The target is a two-component transcriptional regulator of the LytTR family from Flavobacteriales, and the sequence used here may be just one domain of it.

Target sequence: MITAIALDDELPSLEIIEAFCANIETVDLKKTFLKTSEARYFLENNPVDLLFLDINMPATSGIDFYKTLPQETLVIFTTAYKEYAVESYEIGAFDYLLKPFSFQRFKMAIDRVAEQKRLLSAHDEGFIYFRVDYGLVKVVFSEILYIEGQDNYVKFYFENQKSLLVRITIKELLEKLPENSFCRIHRSSIVSLSKITSFRNKTVYIKDIALPVGNTYEEDFLKKL

The site includes a helical stretch around P12 to N23, with E10 just before it, a patch at A80 to E83, and a loop running from K99 into a helix at F103. Every structure and outcome below comes from computer prediction, with nothing measured at the bench.

The starting design is a 63-residue, three-helix minibinder: MTRAEILLQIMEKYGLEGVDNFEIYIEILQDIIENADLTDDQRDVVVEQKEYQERQYEKSKAQ

The predicted pose of the binder on its target:
């Protein structure tokens, strides 16, 4: 079930979106908004998967509003102006609906959101996608050696490819990783259990890499060995 | 009945859900206004929708 809201300064636009969503079982349109301040307040307390967002609003452009959203919220822009399609691509919008749009085009956009949401939650299938600056990067769990965190970022270290930097906390990342395959061994470190070559003196070795095991993490780590 | 529910009924009855052309959309809405037996609530929804589509059409031409 995709949770969604819509923001447009014209009521007839919102009524079309509401009417189309009523015939799509996979979307739950929670609320529609005429004003950016009300949409922003709602989102602070009620995260959603999807936002339908008009580009041309009088007080705040839809593009400016988009820049304030959390990474996990997907955006479908709407507009009567053809030229905004290029700009929406450059800022990483999920999709772009040119007014007037048919139900078939609208449903296609929703179906793409459903597929994207499924891919983003597919960690049980041996991989997961992360959103980075210019799109999605596939991370295959079996290729991860270990992960190091720093503030709001983690760095994935792989056996056969360059390291990858992703804006996510270790706590959030642990919720997405297969818990049978990965273990947090330090406040700043997660290891792939199958990649450990040895463990001694509170230190995990992955080939030539030595990673210390923190005192508060050692008990849980030993249970998983 | 909400205005969106009224709009959905109108769109399904007259085939508007498949329209992606401003001129065709506006033409069908005008025909409904002139020739359909509408309640007051249905008329308000159709008239507002036609006016909205006309504004969007003008935007699409102005760039």
């Amino acid at each position: 079930m995709i949770t969604a809201i819509a923001l447009d300064d014209e009521l007839p636009s919102l009524e079309i979106i509401e009417a189309f969503c009523a015939n799509i079982e996979t979307v739950d349109l929670k609320k529609t908004f005429l004003k950016t301040s009300e949409a922003r307040y709602f989102l602070e307390n009620n995260p959603v998967d999807l936002l339908f967002l008009d580009i041309n609003m009088p007080a705040t452009s839809g593009i400016d509003f988009y820049k304030t959203l959390p990474q996990e919220t997907l955006v479908i822009f709407t507009t009567a102006y053809k030229e905004y399609a290029v700009e929406s691509y450059e800022i990483g919008a999920f999709d772009y609906l040119l007014k007037p749009f048919s139900f078939q085009r609208f449903k296609m956009a929703i179906d793409r959101v459903a597929e994207q949401k499924r891919l983003l939650s597919a960690h049980d299938e041996g991989f997961i996608y992360f959103r980075v600056d210019y799109g999605l990067v596939k991370v295959v769990f079996s290729e991860i050696l270990y992960i190091e965190g720093q503030d709001n970022y983690v760095k994935f270290y792989f056996e056969n490819q360059k390291s990858l930097l992703v804006r996510i906390t270790i706590k959030e990342l642990l919720e997405k990783l297969p818990e049978n395959s990965f273990c947090r061994i330090h406040r700043s470190s997660i290891v792939s259990l199958s990649k450990i070559t040895s463990f001694r003196n509170k230190t995990v070795y992955i080939k030539d890499i030595a990673l210390p095991v923190g005192n508060t993490y050692e008990e849980d780590f030993l249970k998983k060995l | 009945m909400t205005r969106a529910e009224i709009l959905l009924q109108i769109m399904e009855k007259y085939g508007l859900e498949g329209v992606d052309n401003f001129e065709i959309y506006i033409e069908i809405l005008q025909d409904i206004i002139e020739n359909a037996d509408l309640t007051d609530d249905q008329r308000d929804v159709v008239v507002e929708q036609k006016e909205y589509q006309e504004r969007q059409y003008e935007k699409s031409k102005a760039q």

Its first helix lies along the target's E15 to N23, the following loop and second helix meet K99 to F103, and its third helix reaches E10 to I16 and Y81. Each candidate mutates the working design, the best binder so far.

The first candidate, E58->A, ranks about the same as the start, which remains the working design. Neither side chain at this third-helix position keeps contact with the target, so the glutamate seems dispensable.

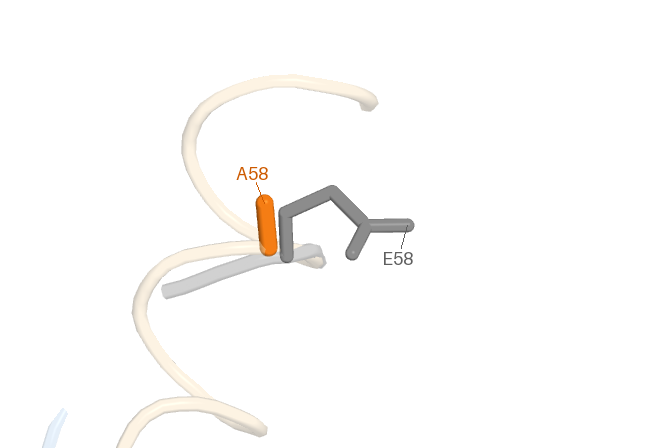
E58->A, with the old side chain gray and the new one orange; target residues, blue in these close-ups, are too distant to appear here. In every panel, a dashed line is a polar contact in that particular model; only those that persist from model to model count as bonds in the text.

Combining R3->K, L8->M, Y52->W and S60->V ranks far worse, and the binder can no longer be placed with confidence. The original Y52 rests against the target's E10, P12 and S13 and hydrogen-bonds to S13 and K99. Tryptophan is bulkier and lacks the hydroxyl, a plausible cost, though the other mutations could be responsible.

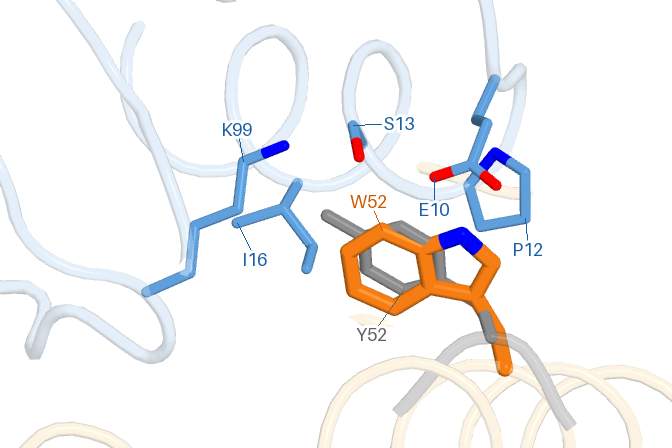
Y52->W near the target's E10, P12, S13, I16 and K99.

With L8->M, V19->E, F22->A and R55->E, the modelled interface deteriorates sharply, leaving no reliable arrangement. Alanine removes the ring that lay against the target's K99 and P100, while glutamate reverses the charge that paired with the target's E10. Either could hurt.

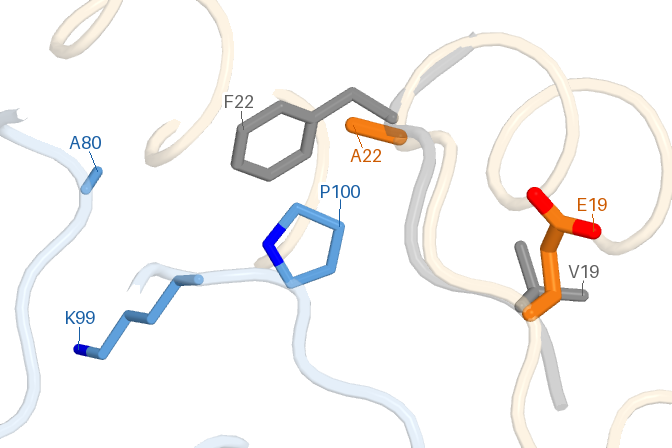
V19->E and F22->A, overlaid on the earlier pose, with the target's A80, K99 and P100.

F22->Q alone is predicted to diminish binding greatly, and the docking becomes uncertain. This isolates the second-helix phenylalanine. Its ring probably supplies a broad nonpolar face for the target's P100 and the carbon chain of K99, which a flexible, polar glutamine cannot match.

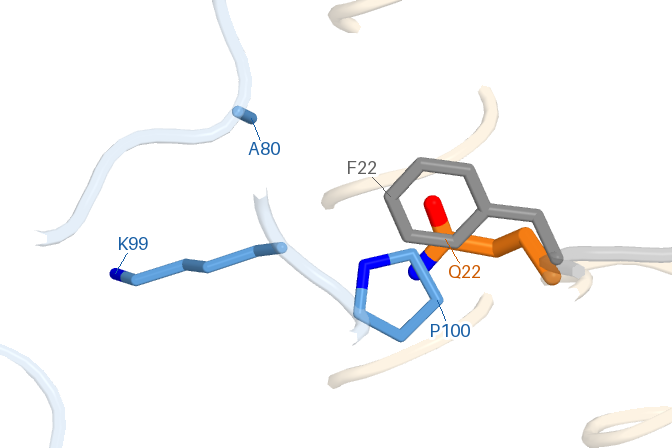
F22->Q beside the target's A80, K99 and P100.

The set L8->F, M11->V, E17->W and E48->K ranks far worse, with no dependable placement. The binder's L8, M11 and E17 had met the target's A19 and N23, F20, and F103 respectively. Reshaping these side chains together may spoil the fit, but no individual cause emerges.

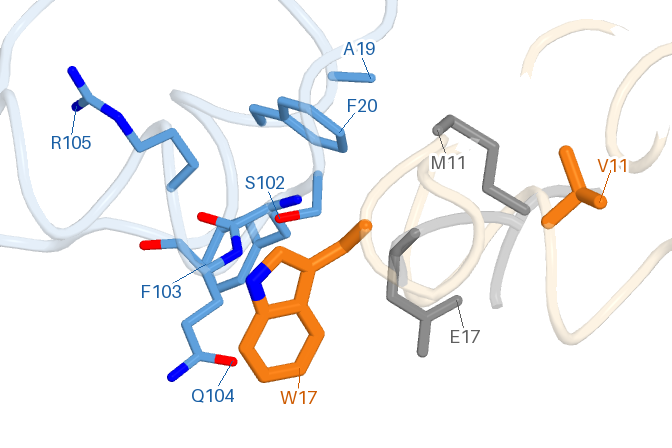
E17->W and M11->V, overlaid on the earlier pose, near the target's F20 and F103.

L7->I makes the modelled interface deteriorate. Leucine on the first helix nestles against the target's E15 and I16, whereas isoleucine only grazes E15 and A19. The two are equal in size, so branching closer to the backbone is the likely problem.

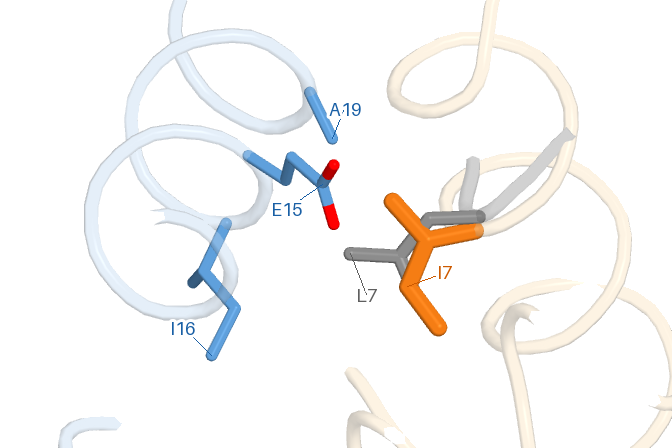
L7->I with the target's E15, I16 and A19.

K59->E leaves predicted binding essentially unchanged and is not kept. The third-helix lysine forms a salt bridge with the target's E10 and leans on Y81, while glutamate puts like charges close together. That this is tolerated suggests the bridge adds little, perhaps because the binder's R55 also pairs with E10.

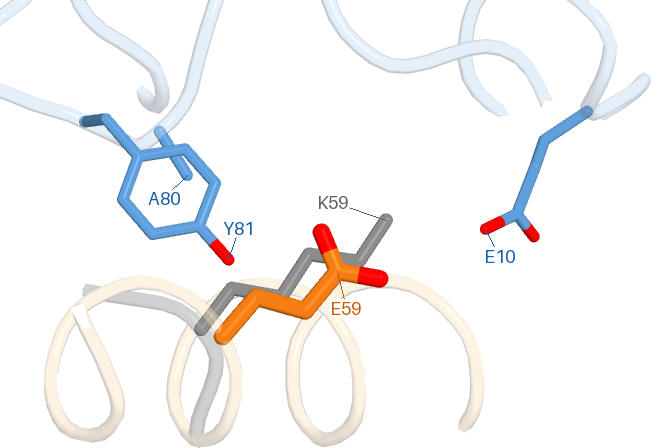
K59->E near the target's E10, A80 and Y81.

Together, A4->L, G18->E, F22->D and Y52->Q rank far worse and give no trustworthy complex. The binder loses the aromatic rings that met the target's P100 and P12. Given the glutamine result at position 22, aspartate there might be enough to explain this.

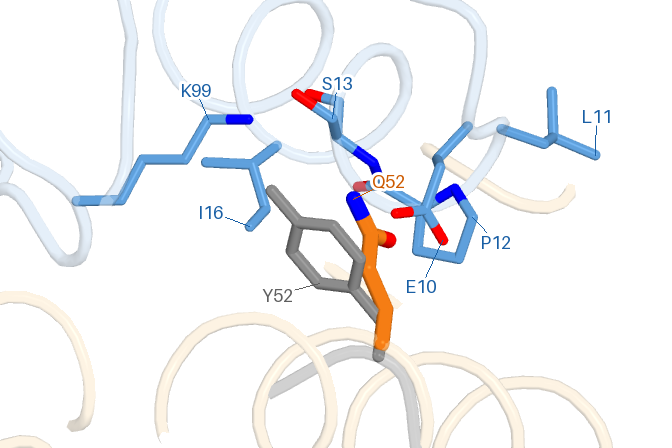
Y52->Q, overlaid on the earlier pose, near the target's E10, P12, S13 and K99.

A large drop in predicted binding follows L7->I, E12->D, F22->M and Q56->L, again without a credible placement. Isoleucine has already proved costly, aspartate may be too short to reach the target's N23, and leucine's side chain cannot hydrogen-bond to the target's E10. Whether methionine could replace the binder's F22 stays unresolved.

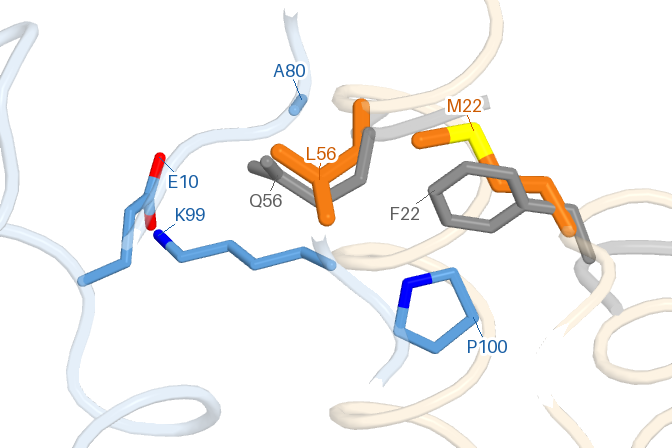
F22->M and Q56->L with the target's E10, A80, K99 and P100.

For R3->Y, the modelled interface deteriorates severely and the binder's position becomes doubtful. Arginine near the start of the first helix forms a salt bridge with the target's E15. Tyrosine is uncharged, so this pairing appears to be an important anchor.

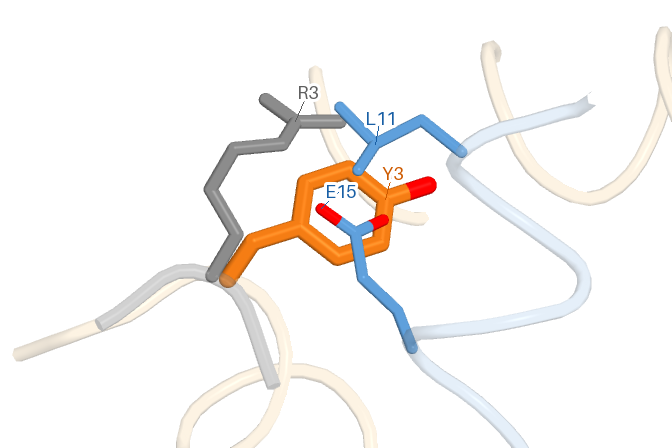
R3->Y beside the target's L11 and E15.

The candidate with R3->K, Y25->H, Y52->P and Q56->A ranks far worse. The binder shifts to a different pose, where these positions lose their contacts with the target's E15, P100, E10 and neighbours. Proline may distort the third helix, and lysine's suitability at position 3 cannot be judged in this company.

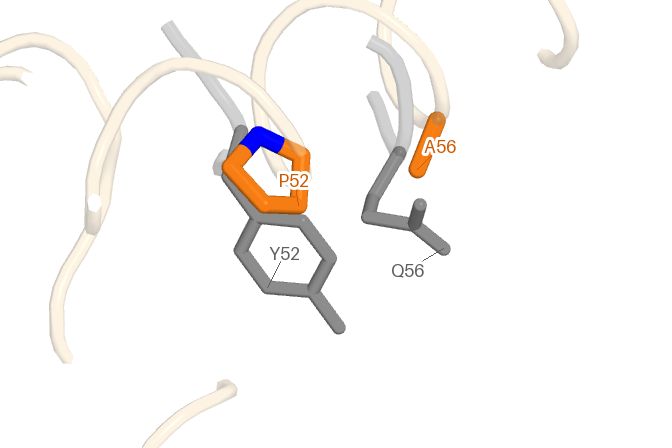
Y52->P and Q56->A, with the old binder overlaid on the new pose and no target residue near enough to draw.

E17->M, G18->N, Y25->L and S60->W are jointly predicted to boost binding, and this becomes the working design. In the binder's loop, M17 retains the backbone hydrogen bond and side-chain contact with the target's F103 and also reaches F20, a nonpolar setting that should suit methionine. N18 settles against the target's S102, which glycine only brushed, and hydrogen-bonds to the backbone of F103 and Q104.

The binder's L25 takes over tyrosine's contact with the target's P100, and W60 lies against K82. The binder's unchanged Q63 now touches Y81 and hydrogen-bonds to the backbone of A80 and K82. The credit belongs to the set, since none of these mutations is tested alone.

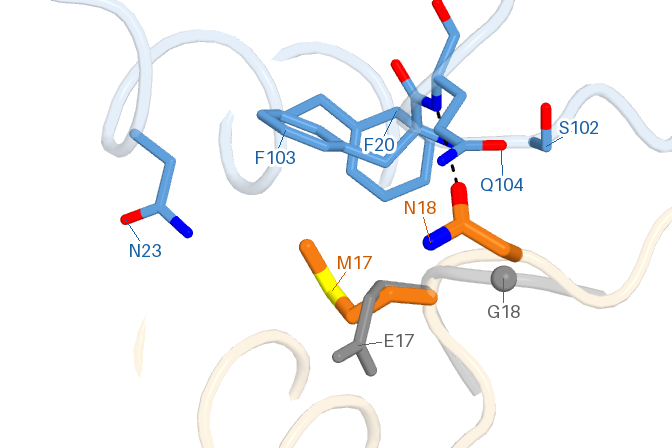
E17->M and G18->N with the target's F20, S102, F103 and Q104.

Adding A4->G, N18->E, D20->G and Q49->M ranks far worse than the new working design. Glycine at position 4 hardly reaches the target's E18, glutamate loses asparagine's hydrogen bonds to F103 and Q104, and methionine stays against I16 but gives up the hydrogen bond to P12. Glutamate's side chain cannot donate such bonds, and the glycines may also loosen the fold.

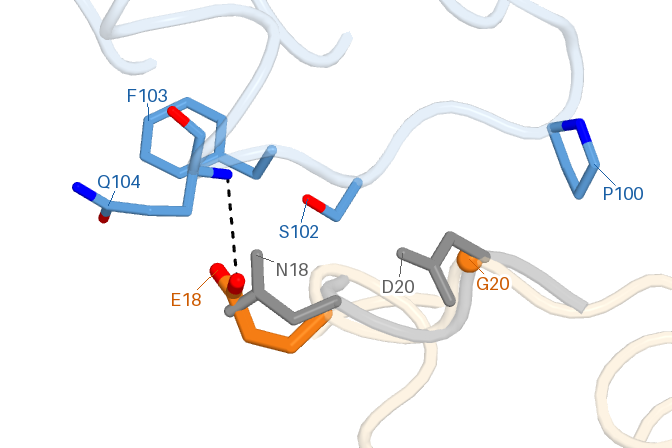
N18->E and D20->G near the target's P100, S102, F103 and Q104.

With E48->S the modelled interface improves, so the mutation is carried forward. Both side chains on the third helix only skim the target's P12, and the contacts do not explain the gain. Removing negative charge may help at a site containing the acidic E10 and E15, but that is conjecture.

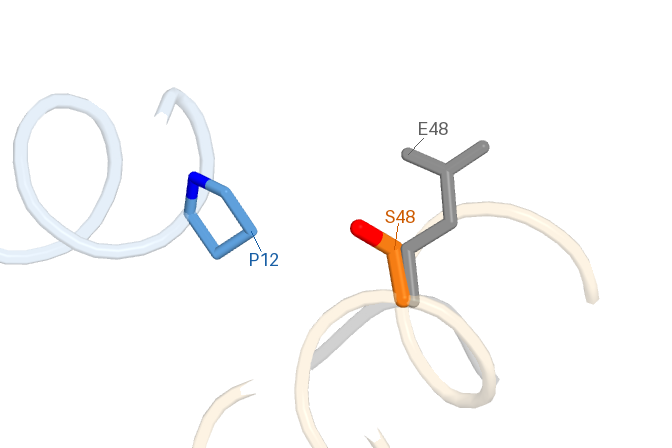
E48->S next to the target's P12.

M11->K, N18->Y, F22->E and W60->Q are predicted to diminish binding heavily, with no convincing docking. Charges replace the nonpolar groups facing the target's F20 and P100, while the residues meeting S102 and K82 change too. Losing the binder's F22 is again a likely contributor.

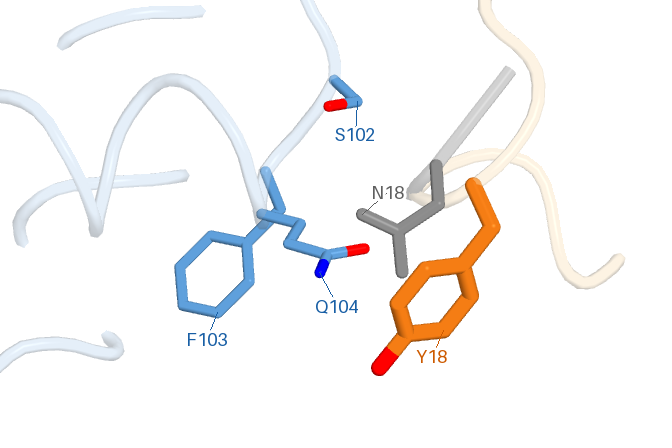
N18->Y, overlaid on the earlier pose, with the target's S102, F103 and Q104.

D20->E ranks level with the working design and is set aside. The longer loop side chain turns a glancing contact into hydrogen bonds with the target's S102, including its backbone. Added bonds need not bring a gain, possibly because they replace similar ones to water.

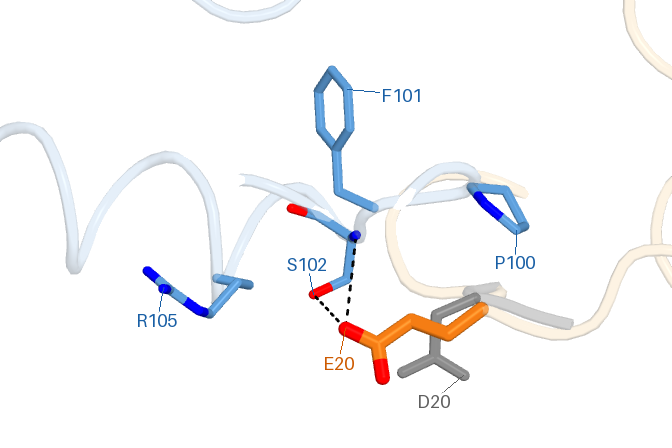
D20->E near the target's P100, F101, S102 and R105.

After L25->M, the modelled interface is about as good as before, and leucine stays. Methionine on the second helix loses steady contact with the target's P100, and the binder's N18 loses its contacts with S102 and F103. Those particular interactions therefore seem individually modest.

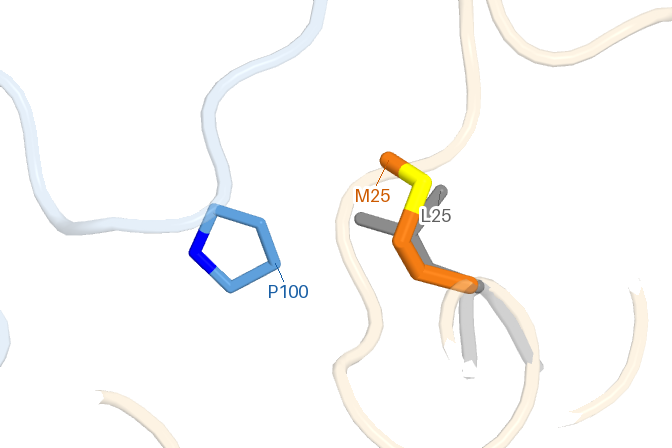
L25->M beside the target's P100.

The combination E12->Q, N21->R, L25->N and Q49->Y ranks far worse. The binder's Q12 no longer hydrogen-bonds to the target's N23, N25 leaves P100, and Y49 touches I16 but loses P12. The binder's L8 and N18 also shed contacts, suggesting a wider loosening that cannot be pinned on one mutation.

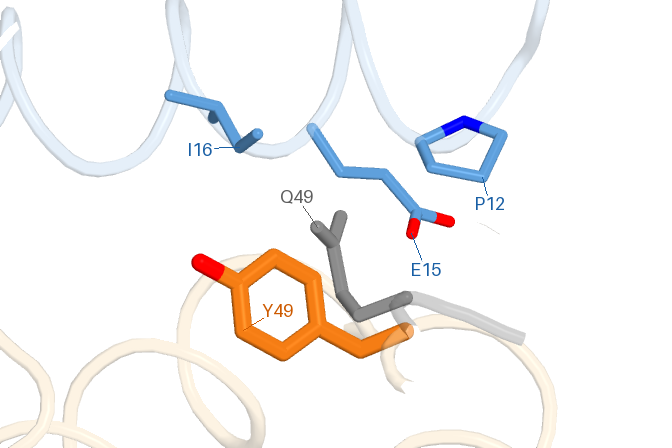
Q49->Y with the target's P12, E15 and I16.

The best design overall carries E17->M, G18->N, Y25->L, E48->S and S60->W. It ranks far better than the start, and its interface is predicted with confidence.

Final sequence: MTRAEILLQIMEKYGLMNVDNFEILIEILQDIIENADLTDDQRDVVVSQKEYQERQYEKWKAQ

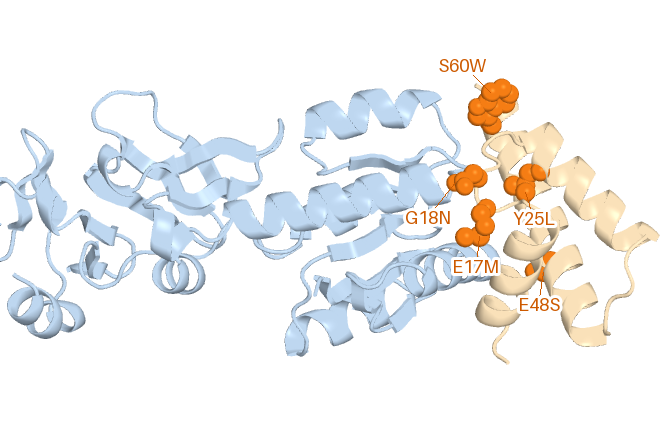
The final complex, with the target pale blue, the binder pale orange and side chains that differ from the start as orange spheres.

On this target, the predictions favor a binder with arginine at position 3 to pair with E15, leucine at 7 against E15 and I16, and phenylalanine at 22 over K99 and P100. Single mutations support each of these. They also favor serine over glutamate at 48, for unclear reasons.

Supported only as a group are methionine at 17 against the target's F20 and F103, asparagine at 18 bonding to the target backbone, leucine at 25 on P100 and tryptophan at 60 against K82. The modelled interface also uses the binder's M11 on F20, E12 at N23, Q49 and Y52 around P12 and I16, and R55 and Q56 at E10, though none is tested alone. Positions 20, 25, 58 and 59 each tolerate the single substitution tried.

The predictions argue against trading the charge at 3 for tyrosine, putting isoleucine at 7 or placing a polar side chain at 22, and against assuming that an extra hydrogen bond makes a better design.